# Mutating a nanobody against an Enterococcus DUF465 protein

The target is a DUF465 domain-containing protein from Enterococcus, or possibly one domain of it: MNKEIEQRIAELREKYKELPPEKKAEWEHHIKKRNFLNYKKIELIKSELLRLEARRAQLELCDREKELGLIEKKITCKKEKLLRYLGKQLNQ

The starting binder was a nanobody: QVQLQESGGGLVQAGGSLRLSCAASGRTVSDYDFGWYRQAPGKERELVATIETIDIEMYADSVRGRFTIARDNAKNTVYLQMNSLNPEDTAVYYCNAYPNSRYEPPGSRYWGQGTQVTVSS

Modelled complex:
């Protein structure tokens, strides 16, 4: 299950990897300008992802293997959700 | 396997700027998601900024608007530009990498040795 989600993240990353930096910046500006509610949703996902990554680092330092596994799954799912939101908005 | 080496730390007066570098070797930076963390004496290591897939940037509230994270694939380096520094930014800064490539085992993670930043009033 983790391998499948990680594979989907890699596929999404490969799809968007070649975009120039100005195109990536255009994504956020375009979303904010045209659809403020979706921009707010994306910002909330980013905030939640940042919190999860900070917790992962703390669990890593405390050698909490079981909790690391759960946190990694949550982070991977949030990254996939973020990429799908960004990709969906660009196709509009 | 990737090895990370931070540099660019030092002593700076309040209001000043520094740019930290996290040079990667062994693998390309495009294969990793990166974060900058900092740790002041007697405090826990805290997340400062991350740069994720397709260069999505995220920042802790305490540094938003003052710090900028960037990736330079040509130099195989990740940067943290720190502006408007204040004494509360004093800490050892660490670079951290997590693989985002199928060529590395899941859960692998790498830390640099850290670079000291001291902001005097």
């Amino acid at each position: 299950m983790n391998k499948e989600i990680e594979q989907r993240i890699a596929e999404l990353r490969e799809k968007y990897k070649e975009l120039p930096p100005e195109k990536k910046a255009e994504w956020e500006h375009h979303i904010k300008k045209r659809n403020f509610l979706n921009y707010k949703k994306i910002e909330l996902i980013k905030s939640e992802l940042l919190r999860l990554e900070a917790r992962r680092a703390q669990l890593e330092l405390c050698d909490r293997e079981k909790e690391l596994g759960l946190i990694e799954k949550k982070i991977t799912c949030k990254k996939e959700k973020l990429l799908r939101y960004l990709g969906k908005q660009l196709n509009q | 396997q990737v090895q990370l080496q931070e540099s660019g730390g030092g002593l700076v007066q309040a209001g000043g700027s520094l740019r930290l570098s996290c040079a990667a070797s062994g693998r390309t930076v495009s294969d990793y998601d990166f974060g900058w963390y900092r740790q002041a004496p007697g405090k826990e290591r805290e997340l400062v900024a991350t740069i994720e897939t397709i260069d999505i940037e995220m920042y802790a509230d305490s540094v938003r608007g003052r710090f900028t994270i960037a990736r330079d694939n040509a130099k195989n380096t990740v940067y943290l530009q720190m502006n408007s520094l204040n004494p509360e930014d004093t800490a050892v800064y660490y670079c951290n990498a997590y693989p985002n490539s199928r060529y590395e085992p899941p859960g692998s993670r790498y830390w640099g040795q850290g670079t000291q930043v001291t902001v005097s009033s």

The site is largely helical, with target leucines lying among charged residues such as Glu53, Arg56, Glu60 and Lys79. The nanobody met it with its three CDR loops and part of its framework. Numbering runs sequentially along each chain, not by an antibody scheme. All structures and binding outcomes here were computed, and none was measured.

## Ile54Glu, Tyr98Ile and Arg102Pro

The variant with Ile54Glu, Tyr98Ile and Arg102Pro was predicted to bind far more loosely than the starting design. It had no reliable pose, leaving only the old contacts as clues. In CDR2, Ile54 had rested against the target's Tyr16, Lys24 and Leu83, a partly greasy spot that may not suit a carboxylate. In CDR3, isoleucine could not make Tyr98's hydrogen bonds to the target's Arg56 and Glu60.

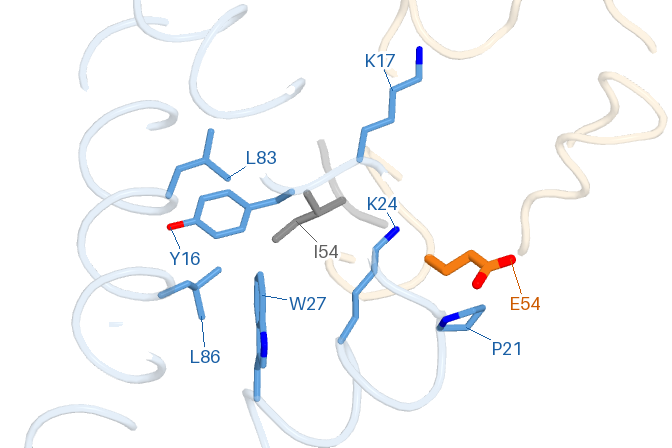
Ile54Glu overlaid on the earlier pose near the target's Tyr16, Lys24 and Leu83, with the old side chain gray, the new one orange and target residues blue. Throughout, dashed lines are the polar contacts of just the one model drawn; the text goes by what most predictions agree on, which may be fewer bonds.

## Ser30Asn, Asp33Glu and Arg109Ile

With Ser30Asn, Asp33Glu and Arg109Ile, the binder was predicted to bind much more weakly, and could not be placed with confidence. Isoleucine could not keep the salt bridge from CDR3's Arg109 to the target's Glu60. The CDR1 mutations were milder, but might have disturbed Asp33's salt bridge to target Lys79 or Ser30's backbone hydrogen bond to target Arg13.

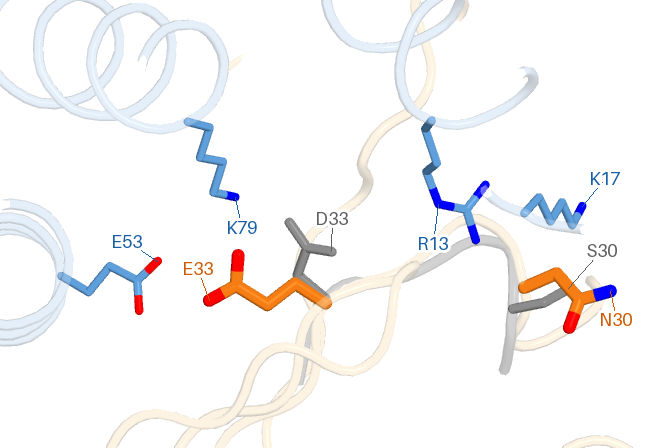
Asp33Glu and Ser30Asn overlaid on the earlier pose near the target's Arg13, Glu53 and Lys79.

## Ile56Ala, Tyr59Trp and Gly107Glu

The Ile56Ala, Tyr59Trp and Gly107Glu mutations sharply reduced predicted affinity and left the pose uncertain. In CDR2, Ile56 had nestled against the target's Lys46, Leu82 and Leu86, and alanine may be too small to cover them. Tyr59 and Gly107 had only grazed the target.

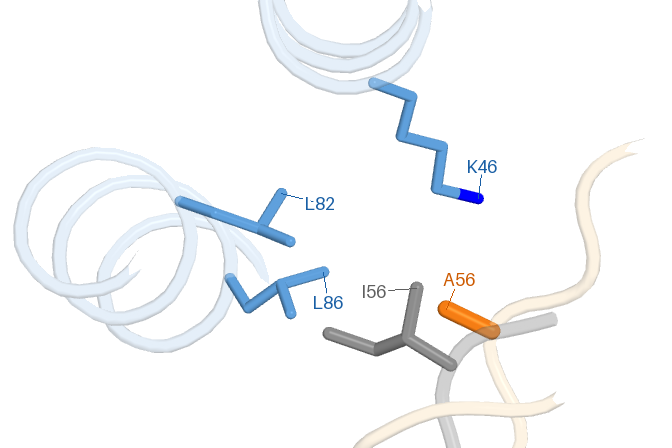
Ile56Ala beside the target's Lys46, Leu82 and Leu86.

## Ile54Val, Ile56Tyr and Asn100Tyr

By the model's reckoning, the Ile54Val, Ile56Tyr and Asn100Tyr variant was a far weaker binder, without a dependable pose. It resized both CDR2 isoleucines and replaced a CDR3 asparagine that had hydrogen-bonded to the target's Arg13. The rings may have been too bulky there.

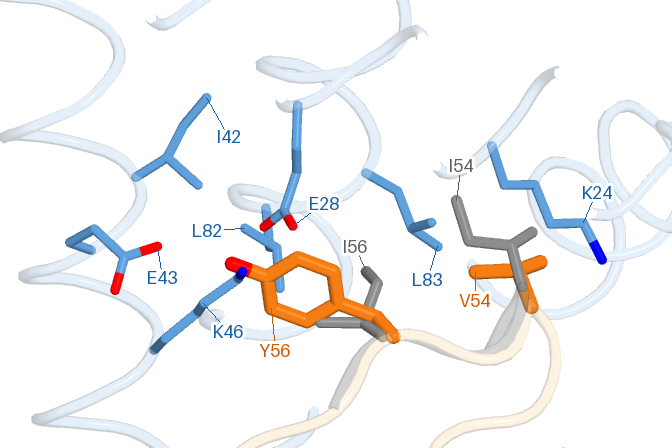
Ile54Val and Ile56Tyr overlaid on the earlier pose near the target's Lys24, Lys46, Leu82 and Leu83.

## Tyr32Glu, Asn100Asp and Arg109Asn

The predicted affinity with Tyr32Glu, Asn100Asp and Arg109Asn trailed far behind the starting design's, and no convincing pose emerged. Acids near the target's Arg13 look sensible on paper, but evidently did not rescue a variant lacking Arg109's salt bridge to target Glu60.

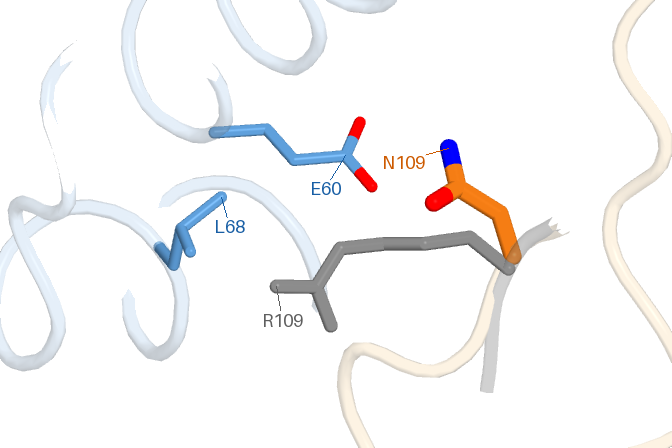
Arg109Asn overlaid on the earlier pose near the target's Glu60 and Leu68.

## Glu52Tyr, Tyr98Thr and Pro106Arg

The next mutations were Glu52Tyr, Tyr98Thr and Pro106Arg, and the predicted outcome was a large improvement. In CDR2, Glu52 had formed a salt bridge with the target's Lys79, but sat close to the like-charged target Glu53. Tyr52 hydrogen-bonded to that glutamate and packed against it, along with target Leu49 and Lys79. Trading repulsion for packing plausibly explains the gain, though the pose also shifted and no mutation was tested alone.

Thr98 only brushed the target's Arg56, and Arg106 lost the proline's contact with target Glu6. All three mutations were carried forward.

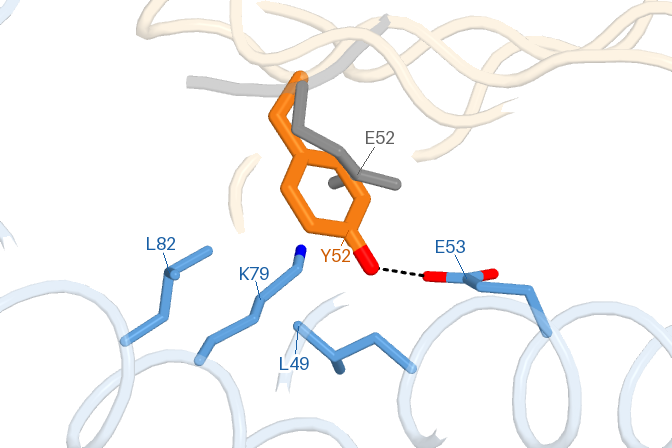
Glu52Tyr among the target's Leu49, Glu53 and Lys79, with the old binder overlaid on the new pose.

## Ile54Leu, Arg102Ser and Arg109Lys

The variant with Ile54Leu, Arg102Ser and Arg109Lys was predicted to bind more loosely than the best design so far. Lys109 kept the positive charge near the target's Arg56, but exchanged the salt bridge to target Glu60 for a backbone hydrogen bond. Leu54 gained a backbone hydrogen bond to target Arg13 while leaving target Leu83. Either loss could have mattered.

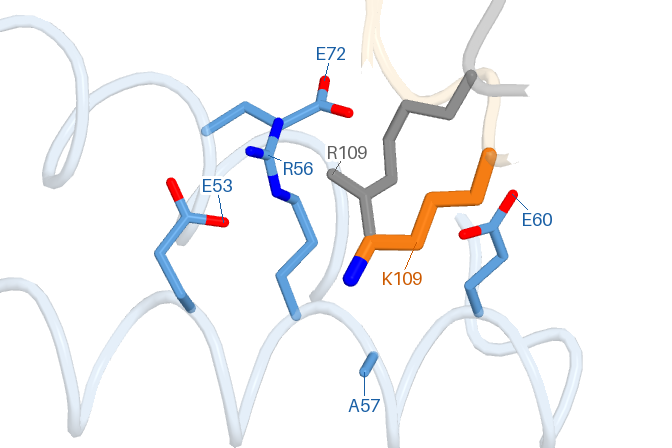
Arg109Lys near the target's Arg56 and Glu60.

## Tyr52Ile, Tyr59Phe and Arg109Asp

With Tyr52Ile, Tyr59Phe and Arg109Asp, modelled binding was much weaker and the pose moved. Ile52 reached only the target's Lys79, giving up target Leu49 and Glu53. Asp109 paired with the target's Arg56 but now sat beside its Glu60, swapping one repulsion for another. Phe59 remained peripheral.

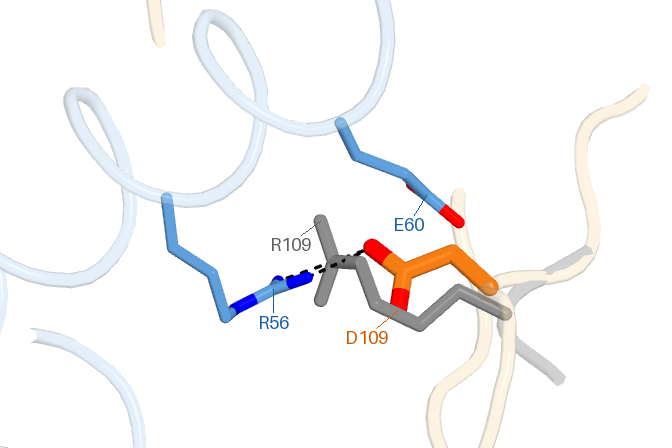
Arg109Asp by the target's Arg56 and Glu60, with the old binder overlaid on the new pose.

## Asp33Asn, Tyr103Leu and Arg109Phe

Together, Asp33Asn, Tyr103Leu and Arg109Phe were roughly neutral for predicted affinity and were not kept. Asn33 and Phe109 each gave up a salt bridge, but also escaped a like charge, the target's Glu53 and Arg56 respectively. These effects may have cancelled. Phe109 still lay against target Arg56 and Glu60, while position 103 made no lasting contact.

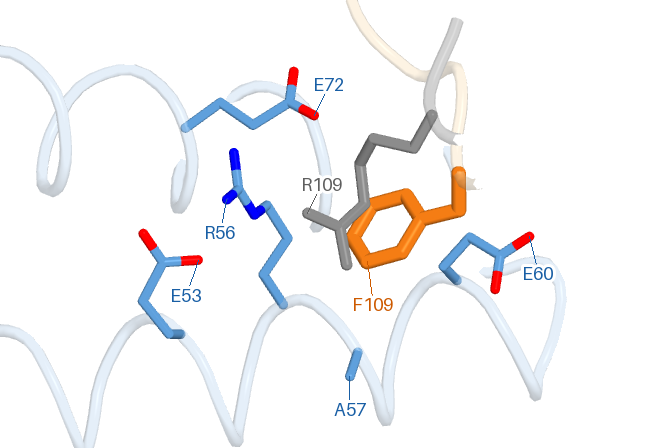
Arg109Phe beside the target's Arg56 and Glu60.

## Asp33Tyr, Ile56Val and Arg109Tyr

By the model's reckoning, the Asp33Tyr, Ile56Val and Arg109Tyr variant was a stronger binder, and it became the best design so far. Tyr33 hydrogen-bonded to the target's Glu53, formerly a like-charged neighbor, and packed against it and target Lys79. Tyr109 lay across the target's Arg56, Glu60 and Leu68, and hydrogen-bonded to its Glu72. Tyrosine likely suits both spots because its ring covers the carbon stems of charged side chains while its hydroxyl reaches a carboxylate.

The smaller Val56 touched target Lys46 and Leu82, letting go of Arg13 and Leu86. Elsewhere, the binder's Tyr37 and Thr98 gained hydrogen bonds to target Arg56.

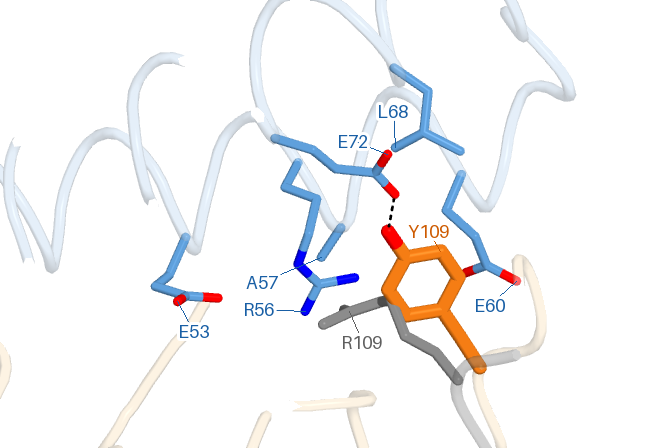
Arg109Tyr among the target's Arg56, Glu60, Leu68 and Glu72.

## Asp55Gly, Met58Leu and Arg102Pro

The predicted affinity with Asp55Gly, Met58Leu and Arg102Pro about equalled that of the best design so far, which stayed in place. In CDR2, Leu58 kept methionine's contacts with the target's Lys46 and Leu49 and added Leu50. Pro102 met target Glu72, and Gly55 skimmed target Arg13. The extra packing brought no evident benefit.

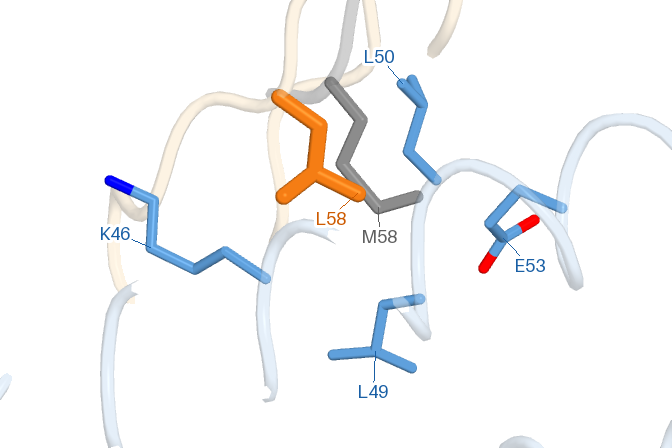
Met58Leu beside the target's Lys46, Leu49 and Leu50.

## Tyr33Asp, Val56Ile and Arg102Pro

Next came Tyr33Asp, Val56Ile and Arg102Pro, and the predicted outcome was a decline. Asp33 restored the salt bridge to the target's Lys79, but also the repulsion with its Glu53, and the ring's packing was gone. Ile56 regained target Leu86, apparently without making up the difference. Pro102 had no stable partner.

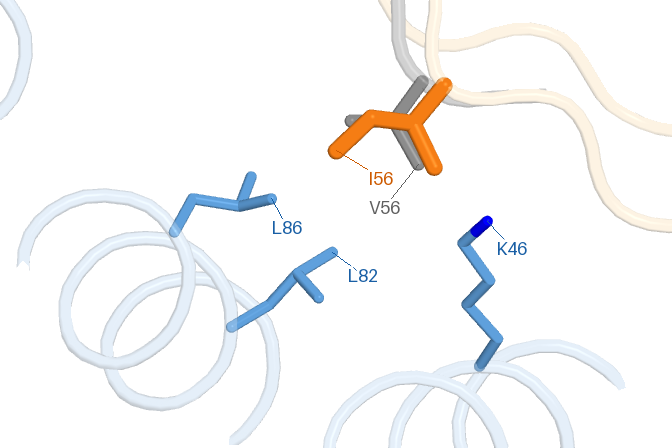
Val56Ile beside the target's Lys46, Leu82 and Leu86.

## Tyr52Lys, Arg102Phe and Tyr109Arg

The variant with Tyr52Lys, Arg102Phe and Tyr109Arg was predicted to bind far more loosely, and had no trustworthy pose. It removed two well-connected tyrosines and would have put positive charges near the target's Lys79 and Arg56. That seems a likelier cause than replacing Arg102, which had scarcely touched target Thr76.

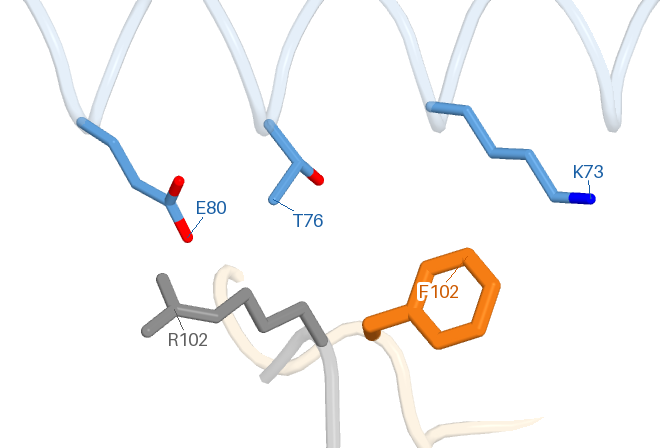
Arg102Phe overlaid on the earlier pose near the target's Lys73, Thr76 and Glu80.

## Tyr33Asp, Met58Leu and Arg102Pro

With Tyr33Asp, Met58Leu and Arg102Pro, the binder was expected to bind more weakly. Leu58 again added the target's Leu50, while Asp33 again faced target Glu53, and the binder's Tyr37 lost its hydrogen bond to target Arg56. Because Met58Leu and Arg102Pro had both appeared in a neutral variant, Tyr33Asp is the likeliest cause.

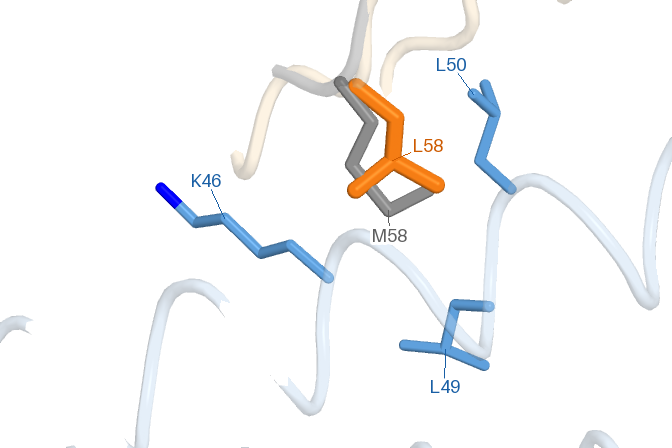
Met58Leu next to the target's Lys46, Leu49 and Leu50.

## Ile54Phe, Tyr59Ile and Tyr109Trp

The Ile54Phe, Tyr59Ile and Tyr109Trp mutations greatly reduced predicted affinity. Trp109 kept the packing against the target's Arg56, Glu60 and Leu68, but lost the hydrogen bond to its Glu72. Phe54 held on to target Leu83 and added Ile9, while Ile59 stayed marginal. These modest changes do not fully explain so large a drop.

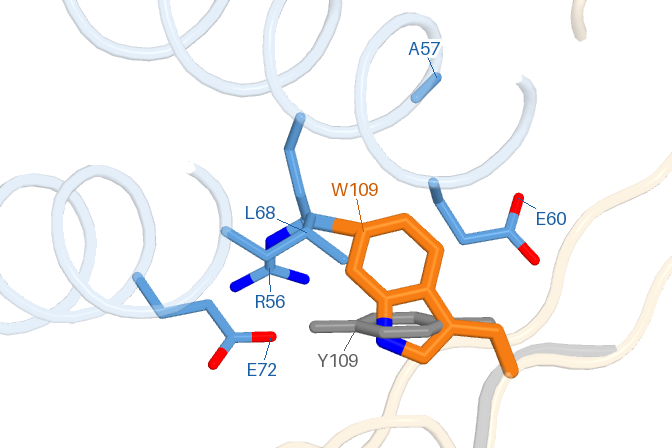
Tyr109Trp among the target's Arg56, Glu60, Leu68 and Glu72, with the old binder overlaid on the new pose.

## Thr50Val, Tyr52Arg and Arg102Lys

By the model's reckoning, the Thr50Val, Tyr52Arg and Arg102Lys variant was a far weaker binder, with no credible pose. Thr50 and Arg102 had made only glancing contacts, so suspicion falls on position 52. Arginine might pair with the target's Glu53, but it would bring a like charge toward target Lys79 and sacrifice the ring.

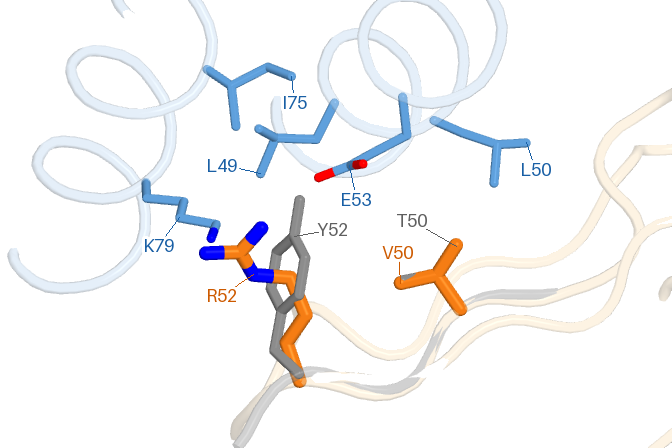
Tyr52Arg and Thr50Val overlaid on the earlier pose near the target's Leu49, Leu50, Glu53 and Lys79.

## What this target wants from a binder

The best design overall carried Asp33Tyr, Glu52Tyr, Ile56Val, Tyr98Thr, Pro106Arg and Arg109Tyr. It was predicted to bind far better than the start, though its modelled interface was only moderately confident.

Its sequence is: QVQLQESGGGLVQAGGSLRLSCAASGRTVSDYYFGWYRQAPGKERELVATIYTIDVEMYADSVRGRFTIARDNAKNTVYLQMNSLNPEDTAVYYCNATPNSRYEPRGSYYWGQGTQVTVSS

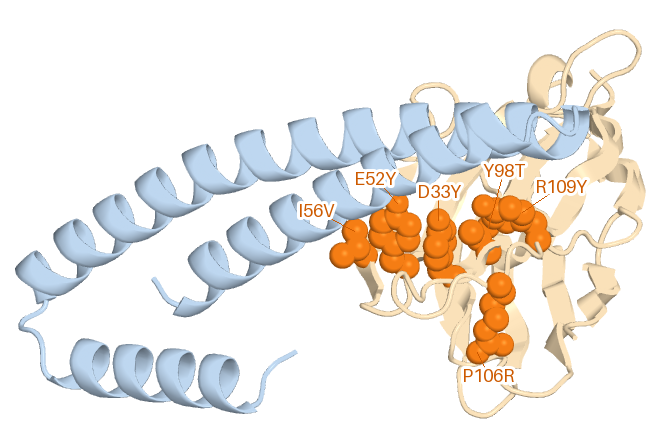
The final complex, with the target pale blue, the binder pale orange and side chains that differ from the start shown as orange spheres.

The predictions favor tyrosine where the target sets opposite charges side by side. Binder positions 33 and 52 face the target's Glu53 and Lys79, and position 109 faces its Arg56 and Glu60. A charged side chain at these spots tends to attract one neighbor and repel the other, whereas tyrosine can pack against both and hydrogen-bond to a glutamate.

Around these, the predictions favor hydrophobic side chains in CDR2: Ile54 against target Leu83, Val56 against target Lys46 and Leu82, and methionine or leucine at 58 against target Leu49. The small polar Thr98 and Asn100 hydrogen-bond to target Arg56 and Lys79. The framework's Tyr37, Arg45, Leu47 and Trp111 cover the target from Leu50 to Leu61, but were never varied.

The predictions disfavor charges at 33, 52 and 109. Every variant that changed Ile54 or Tyr59 also fared worse, although always alongside other mutations, so keeping both is the cautious choice.